Designing a nanobody against MORN repeat containing 2

A phenylalanine lies on the strands of our target, MORN repeat containing 2, with a glutamate nearby and a pair of isoleucines farther across the surface. Our binder is a nanobody whose three loops (CDR1, CDR2 and CDR3) and framework all reach this face. Every structure and outcome here is computed, and none has been confirmed by experiment.

Target sequence: NQVAVCAELLFLSLQATELAAQGESQSSENLSSTPVSTPEVFKINFIFPNGDKYDGDCTRTSSGIFERNGIGIHTTPNGIVYTGSWKDDKMNGFGRLEHFSGAVYEGNFKDNMFHGLGTYTFPTGAKYTGNFNENRVEGEGQYTDIHGLEWCGNFHFTAAPGLRLKLHM

Starting nanobody: QVQLQESGGGLVQAGGSLRLSCAASGNISSFIMVGWYRQAPGKEREFVAGILSSGTYYADSVKGRFTISRDNAKNTVYLQMNSLKPEDTAVYYCAAPLRSERRFYWGQGTQVTVSS

Numbering runs sequentially along each chain, with no antibody scheme. Substitutions are always in the binder, and each variant is made from and compared with the baseline, the best design so far.

1. Q: Should we expect V34→N in CDR1 with S54→D in CDR2 to leave binding intact, or change it? A: Change it, much for the worse, the prediction says. Binder V34 only grazes target F94, while binder S54 hydrogen-bonds to target E106 through both side chain and backbone. The variant has no reliable pose. An aspartate beside a glutamate plausibly brings repulsion, but the polar asparagine may contribute too.

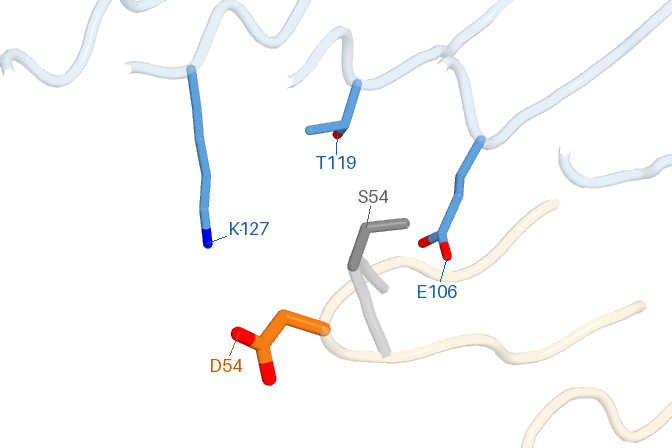
S54→D laid onto the baseline pose near target E106, T119 and K127, with the old side chain gray, the new one orange and target residues blue. Dashes in these pictures mark polar contacts in a single prediction; the text counts only contacts that most of the models share.

2. Q: Does G50→F in CDR2 push affinity up or down? A: Down, and steeply, in the prediction. The glycine sits just within reach of target F94, and with phenylalanine there the binder finds no convincing placement. There is probably no room for a ring.

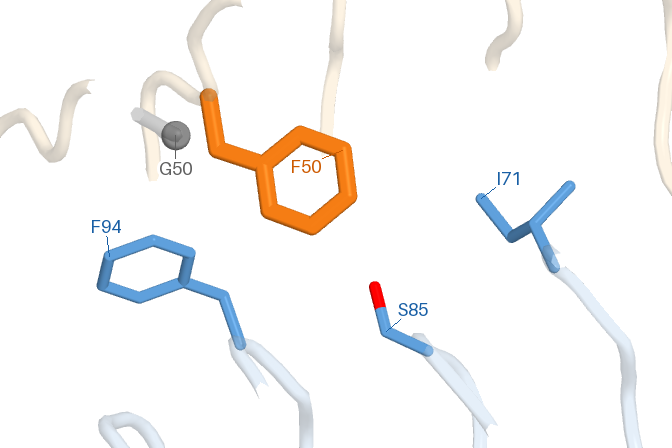
G50→F with target I71, S85 and F94.

3. Q: If you tried V34→I with R102→L in CDR3, what would you anticipate? A: A predicted improvement. Binder I34 makes no lasting target contact, and L102 rests on target I73 as the arginine did. Binder Y57 gains packing on target F94 and a hydrogen bond to target T119, while a few contacts elsewhere go, including binder Y37's hydrogen bond to target S85. Neither substitution can be credited alone, and both enter the baseline.

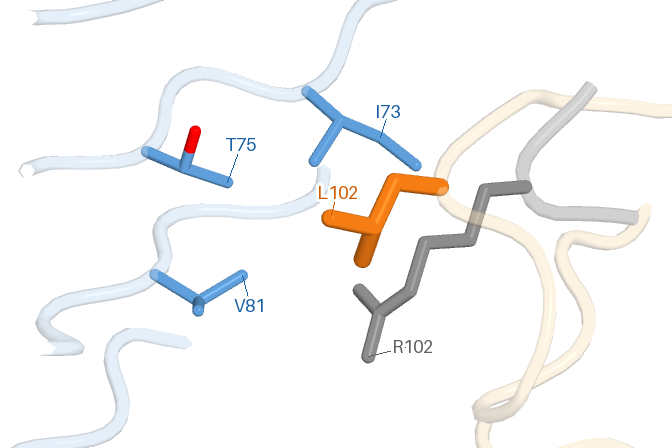
R102→L with target I73, T75 and V81.

4. Q: Is the L52→K variant, changed in CDR2, expected to bind more tightly than the baseline? A: No; predicted binding is far weaker. The leucine lies against target F94, R96 and E106, and lysine leaves the pose uncertain. Pairing with the glutamate might seem attractive, but a positive charge is probably ill suited to a spot shared with an aromatic ring and an arginine.

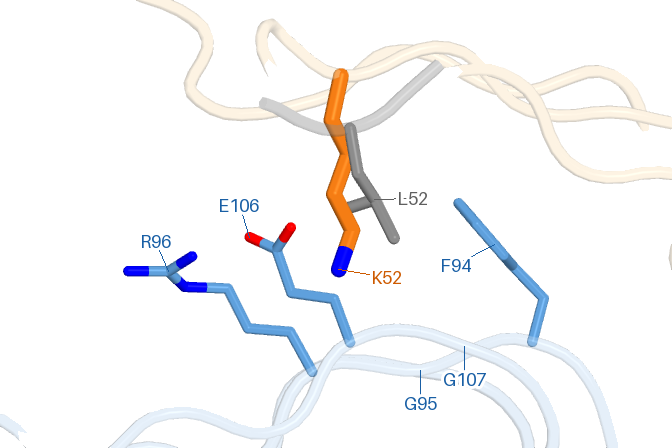
L52→K laid onto the baseline pose near target F94, R96 and E106.

5. Q: Would L52→R with F104→H in CDR3 help or hurt the interaction? A: Hurt, badly, as modelled. No dependable pose remains. Arginine again brings positive charge to binder position 52, while histidine puts a more polar ring where binder F104 covers target I71, G72, I73 and T83. Either could be responsible.

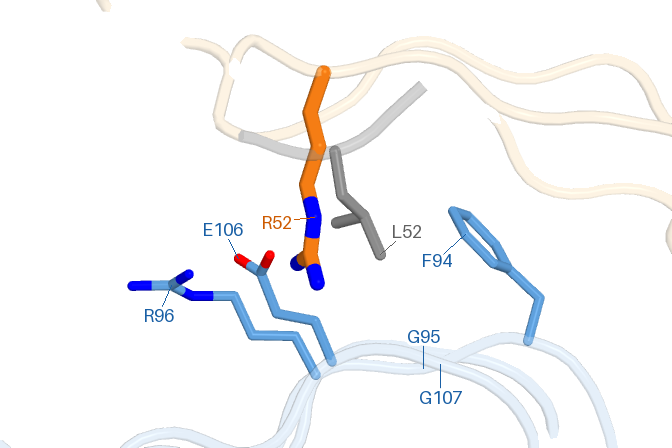
L52→R laid onto the baseline pose near target F94, R96 and E106.

6. Q: Is S54→G with R99→N in CDR3 favourable or unfavourable for binding? A: Strongly unfavourable, by prediction. Glycine removes the hydroxyl that bonds to target E106. Asparagine removes the charge with which binder R99 forms a salt bridge to target E98, though that charge also sits close to target R96. The variant has no clear pose, and the two effects cannot be separated.

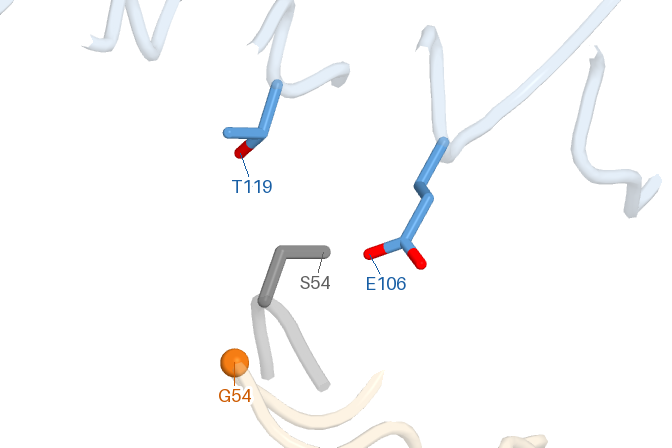
S54→G laid onto the baseline pose near target E106 and T119.

7. Q: Should we expect S54→P alone to preserve binding, or change it? A: Change it, with a large predicted loss. The serine bonds to target E106 and leans on target T119, whereas the proline variant cannot be placed with confidence. Proline has neither a hydroxyl nor a backbone NH, and it may also distort the loop.

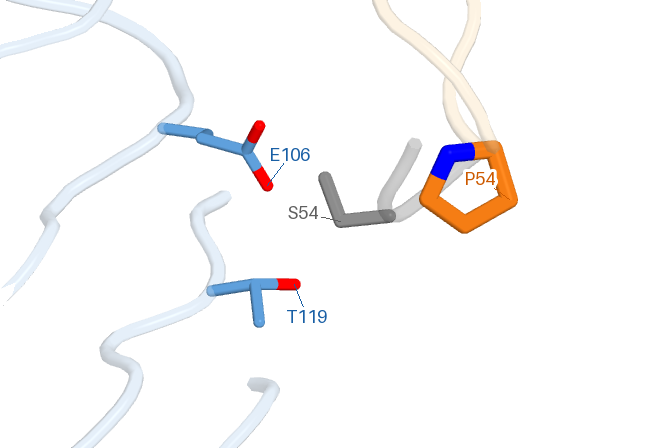
S54→P with target E106 and T119.

8. Q: Which way do L52→I and S54→T together push affinity? A: Sharply down, the computation suggests. Both keep the chemistry of the residues they replace, yet no trustworthy pose survives. Each adds a branch next to the backbone, so shape may matter where CDR2 meets target F94 and E106, although we cannot tell at which position.

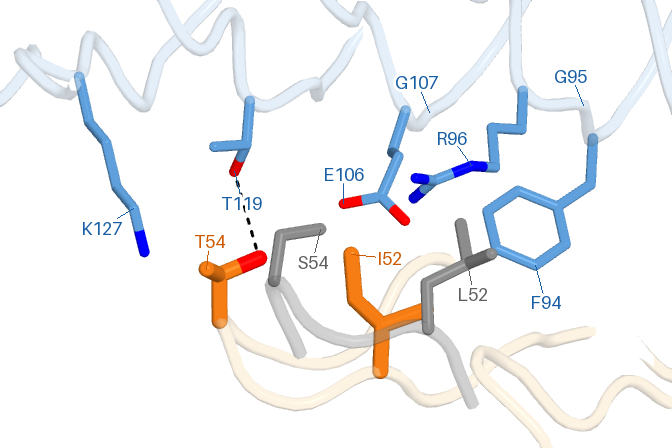
L52→I and S54→T with target F94, R96, E106 and T119.

9. Q: What would you anticipate from S53→K in CDR2 with R99→V? A: A steep predicted decline. Binder S53 hydrogen-bonds to target E106, and binder R99 pairs with target E98. With lysine and valine the pose is unresolved. The longer side chain at 53, the missing charge at 99, or both may be the cause.

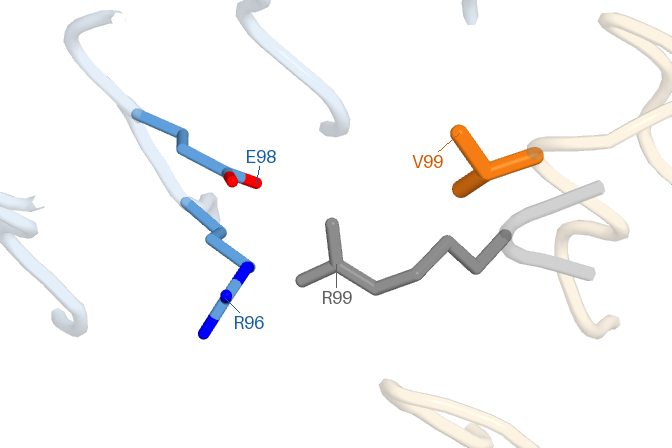
R99→V laid onto the baseline pose near target R96 and E98.

10. Q: Does the variant with I32→T in CDR1 and S53→Y bind more tightly than the baseline? A: No; binding is modelled as weaker. Threonine gives up the isoleucine's faint contact with target T83 and R96, and tyrosine merely brushes target E106, to which the serine was bonded. Binder Y57 also loses its bond to target T119. Contacts regained by framework Y37 and F47 apparently do not compensate.

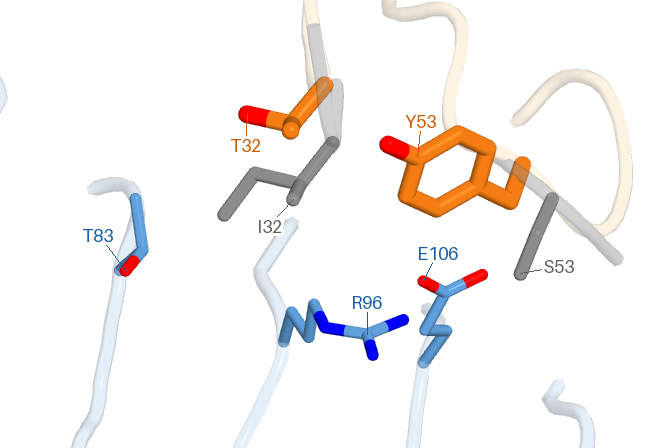
S53→Y and I32→T with target T83, R96 and E106.

11. Q: Would L52→F with R99→Q help or hurt? A: Hurt, according to the prediction. The new ring meets target G95 and E106 but loses the leucine's packing on target F94 and R96, and binder M33 slips off target F94 too. Glutamine cannot keep the salt bridge to target E98. Poorer cover of the target's phenylalanine and the lost charge pair are both plausible causes.

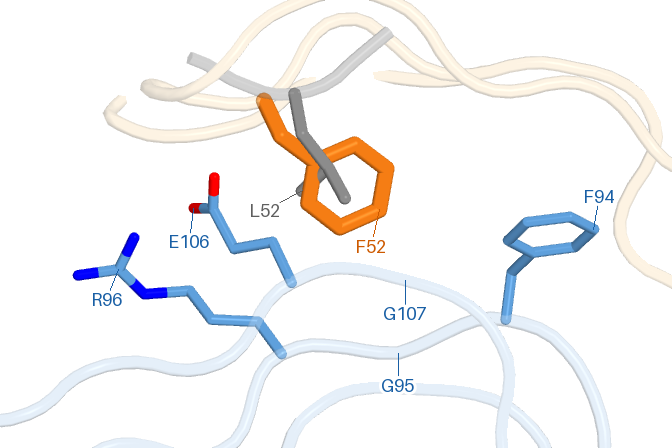
L52→F with target F94, G95, R96 and E106.

12. Q: Is F104→L favourable or unfavourable? A: Unfavourable for predicted binding. The phenylalanine spreads over target I71, G72, I73 and T83, while leucine holds only I71. Both side chains are hydrophobic, so this patch seems to reward the breadth of the ring.

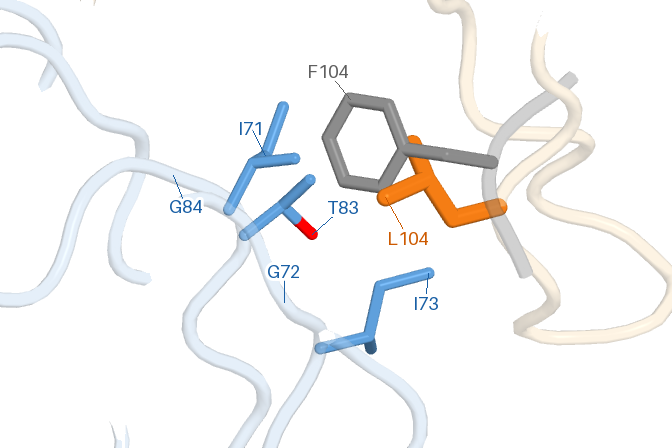
F104→L with target I71, G72, I73 and T83.

13. Q: Should we expect L52→M with R103→L in CDR3 to leave binding intact, or change it? A: Change it, for the better, as computed. Methionine keeps contact with target F94 and E106 and exchanges target R96 for G95; its flexible, uncharged chain may fit this spot well. Binder position 103 is marginal before and after. The pose shifts, so that framework Y37 and F47 regain target S85 and G93, while binder S53 and Y57 each lose a hydrogen bond and binder F104 leaves target T83. Both substitutions carry forward.

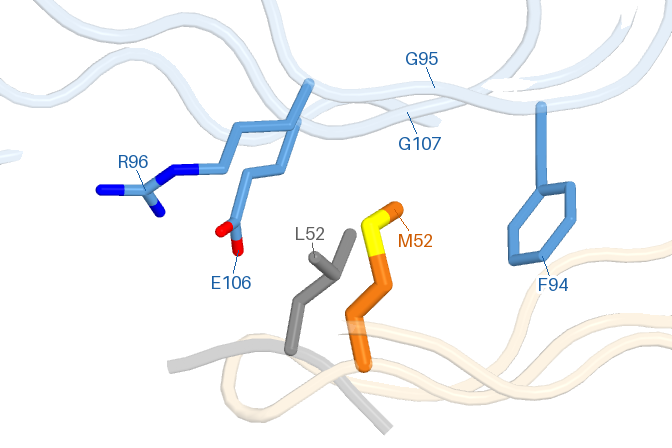
L52→M with target F94, G95, R96 and E106.

14. Q: Does L102→R, restoring the starting residue, push affinity up or down? A: Up, in the model. The leucine now only skims target K43, D55 and I73, whereas arginine packs on D55 and I73 and forms a salt bridge with D55. That bridge, absent from the starting design, may owe something to the shifted pose. Binder S54 loses its backbone bond to target E106 but keeps the side-chain one. R102 joins the baseline.

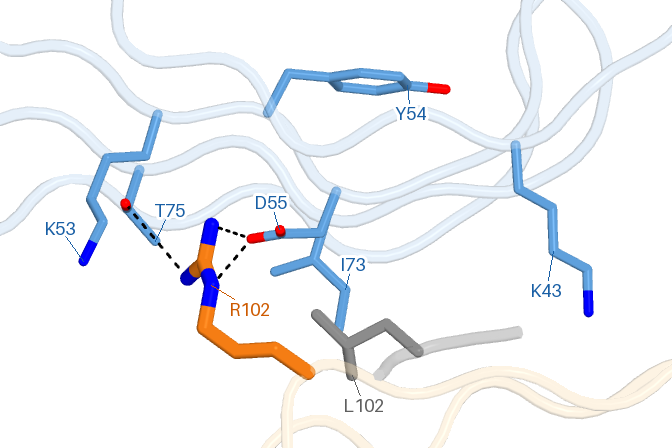
L102→R with target K43, D55 and I73.

15. Q: If you tried L103→R, what would you anticipate? A: Essentially no predicted change. Neither side chain stays in touch with the target, and the baseline keeps leucine. This suggests that M52 supplied most of the gain in variant 13, although the neighbour at binder position 102 has changed since.

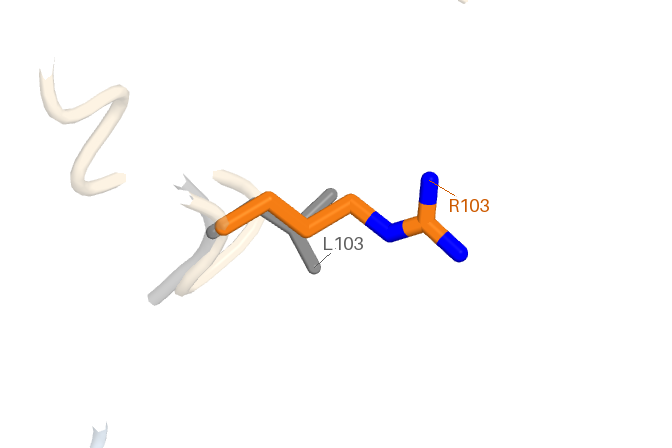
L103→R, with no target residue close enough to be drawn.

16. Q: Does the G35→F variant, changed in CDR1, bind more tightly than the baseline? A: No; expected binding is much weaker. The glycine lies at the edge of target F94, and the new ring makes no stable target contact. Binder M33 loses target G84 and F94, and binder I32 loses target T83, despite some gains elsewhere. The added bulk probably pushes CDR1 out of position.

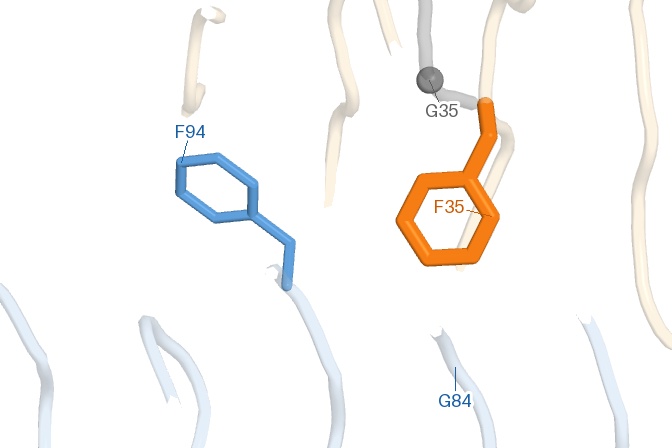
G35→F with target G84 and F94.

17. Q: Would Y58→R in CDR2 help or hurt? A: Neither, really, in the prediction. Binder position 58 hydrogen-bonds to target N108 through its backbone, which arginine does just as tyrosine did. Binder F104 loses packing on target D55 at no apparent cost. The baseline keeps tyrosine.

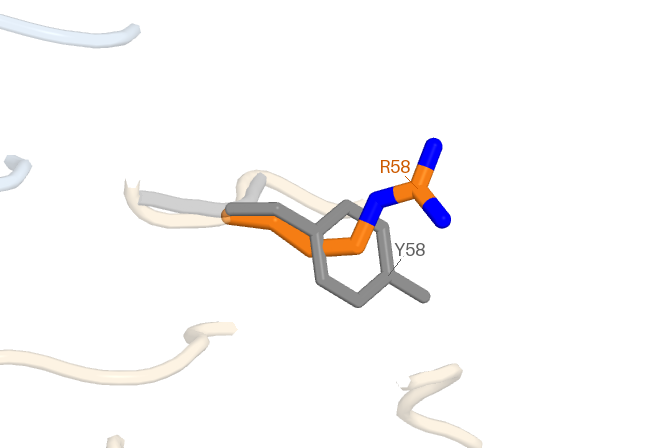
Y58→R, with no target residue near enough to be drawn.

18. Q: Is M33→S in CDR1 with P97→H in CDR3 favourable or unfavourable? A: Unfavourable, as computed. Methionine spans target T83, G84, F94 and G95, while serine reaches only F94. Histidine keeps the proline's contact with target T83 and adds target I73, but binder R99's salt bridge to target E98 disappears. Lost packing may outweigh the new contact, though neither substitution is tested alone.

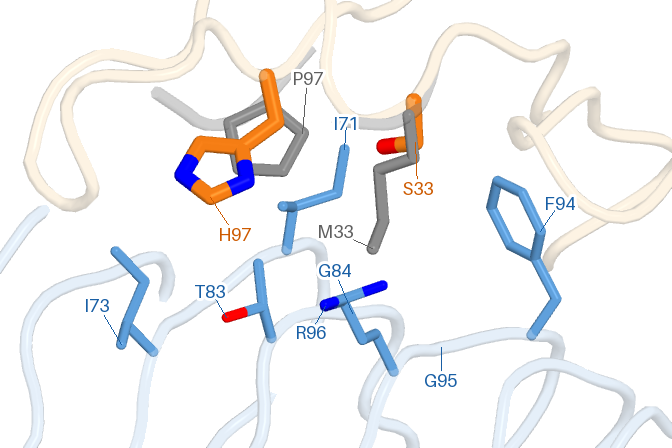
M33→S and P97→H with target I73, T83, G84, F94 and G95.

The best design is variant 14, which differs from the start by V34→I, L52→M and R103→L. Its modelled interface is confident, and its predicted binding is far better than the starting nanobody's.

Final nanobody: QVQLQESGGGLVQAGGSLRLSCAASGNISSFIMIGWYRQAPGKEREFVAGIMSSGTYYADSVKGRFTISRDNAKNTVYLQMNSLKPEDTAVYYCAAPLRSERLFYWGQGTQVTVSS

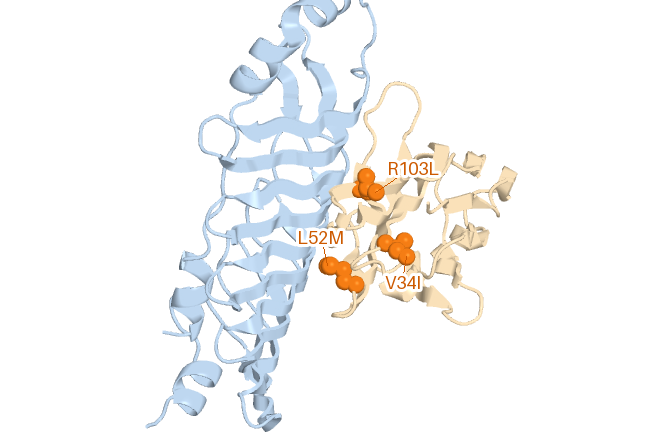
The whole final complex, with the target pale blue, the binder pale orange and side chains that differ from the start as orange spheres.

What does this target want from a binder? The predictions favor uncharged packing around target F94, supplied by binder M33, F47, M52 and Y57, with glycines leaving room at binder positions 35 and 50. They favor serine at binder position 54, bonded to target E106, and a broad aromatic ring at binder position 104 over target I71, beside framework Y37 and W106.

They also favor arginine at binder position 102, where it can reach target D55. Binder R99 pairs with target E98 and seems worth keeping, though it is never replaced alone. Binder positions 58 and 103 accept both residues tried at each. The predictions argue against positive charge at binder position 52, bulky rings at 35 or 50, a smaller side chain at 104, and replacing serine 54.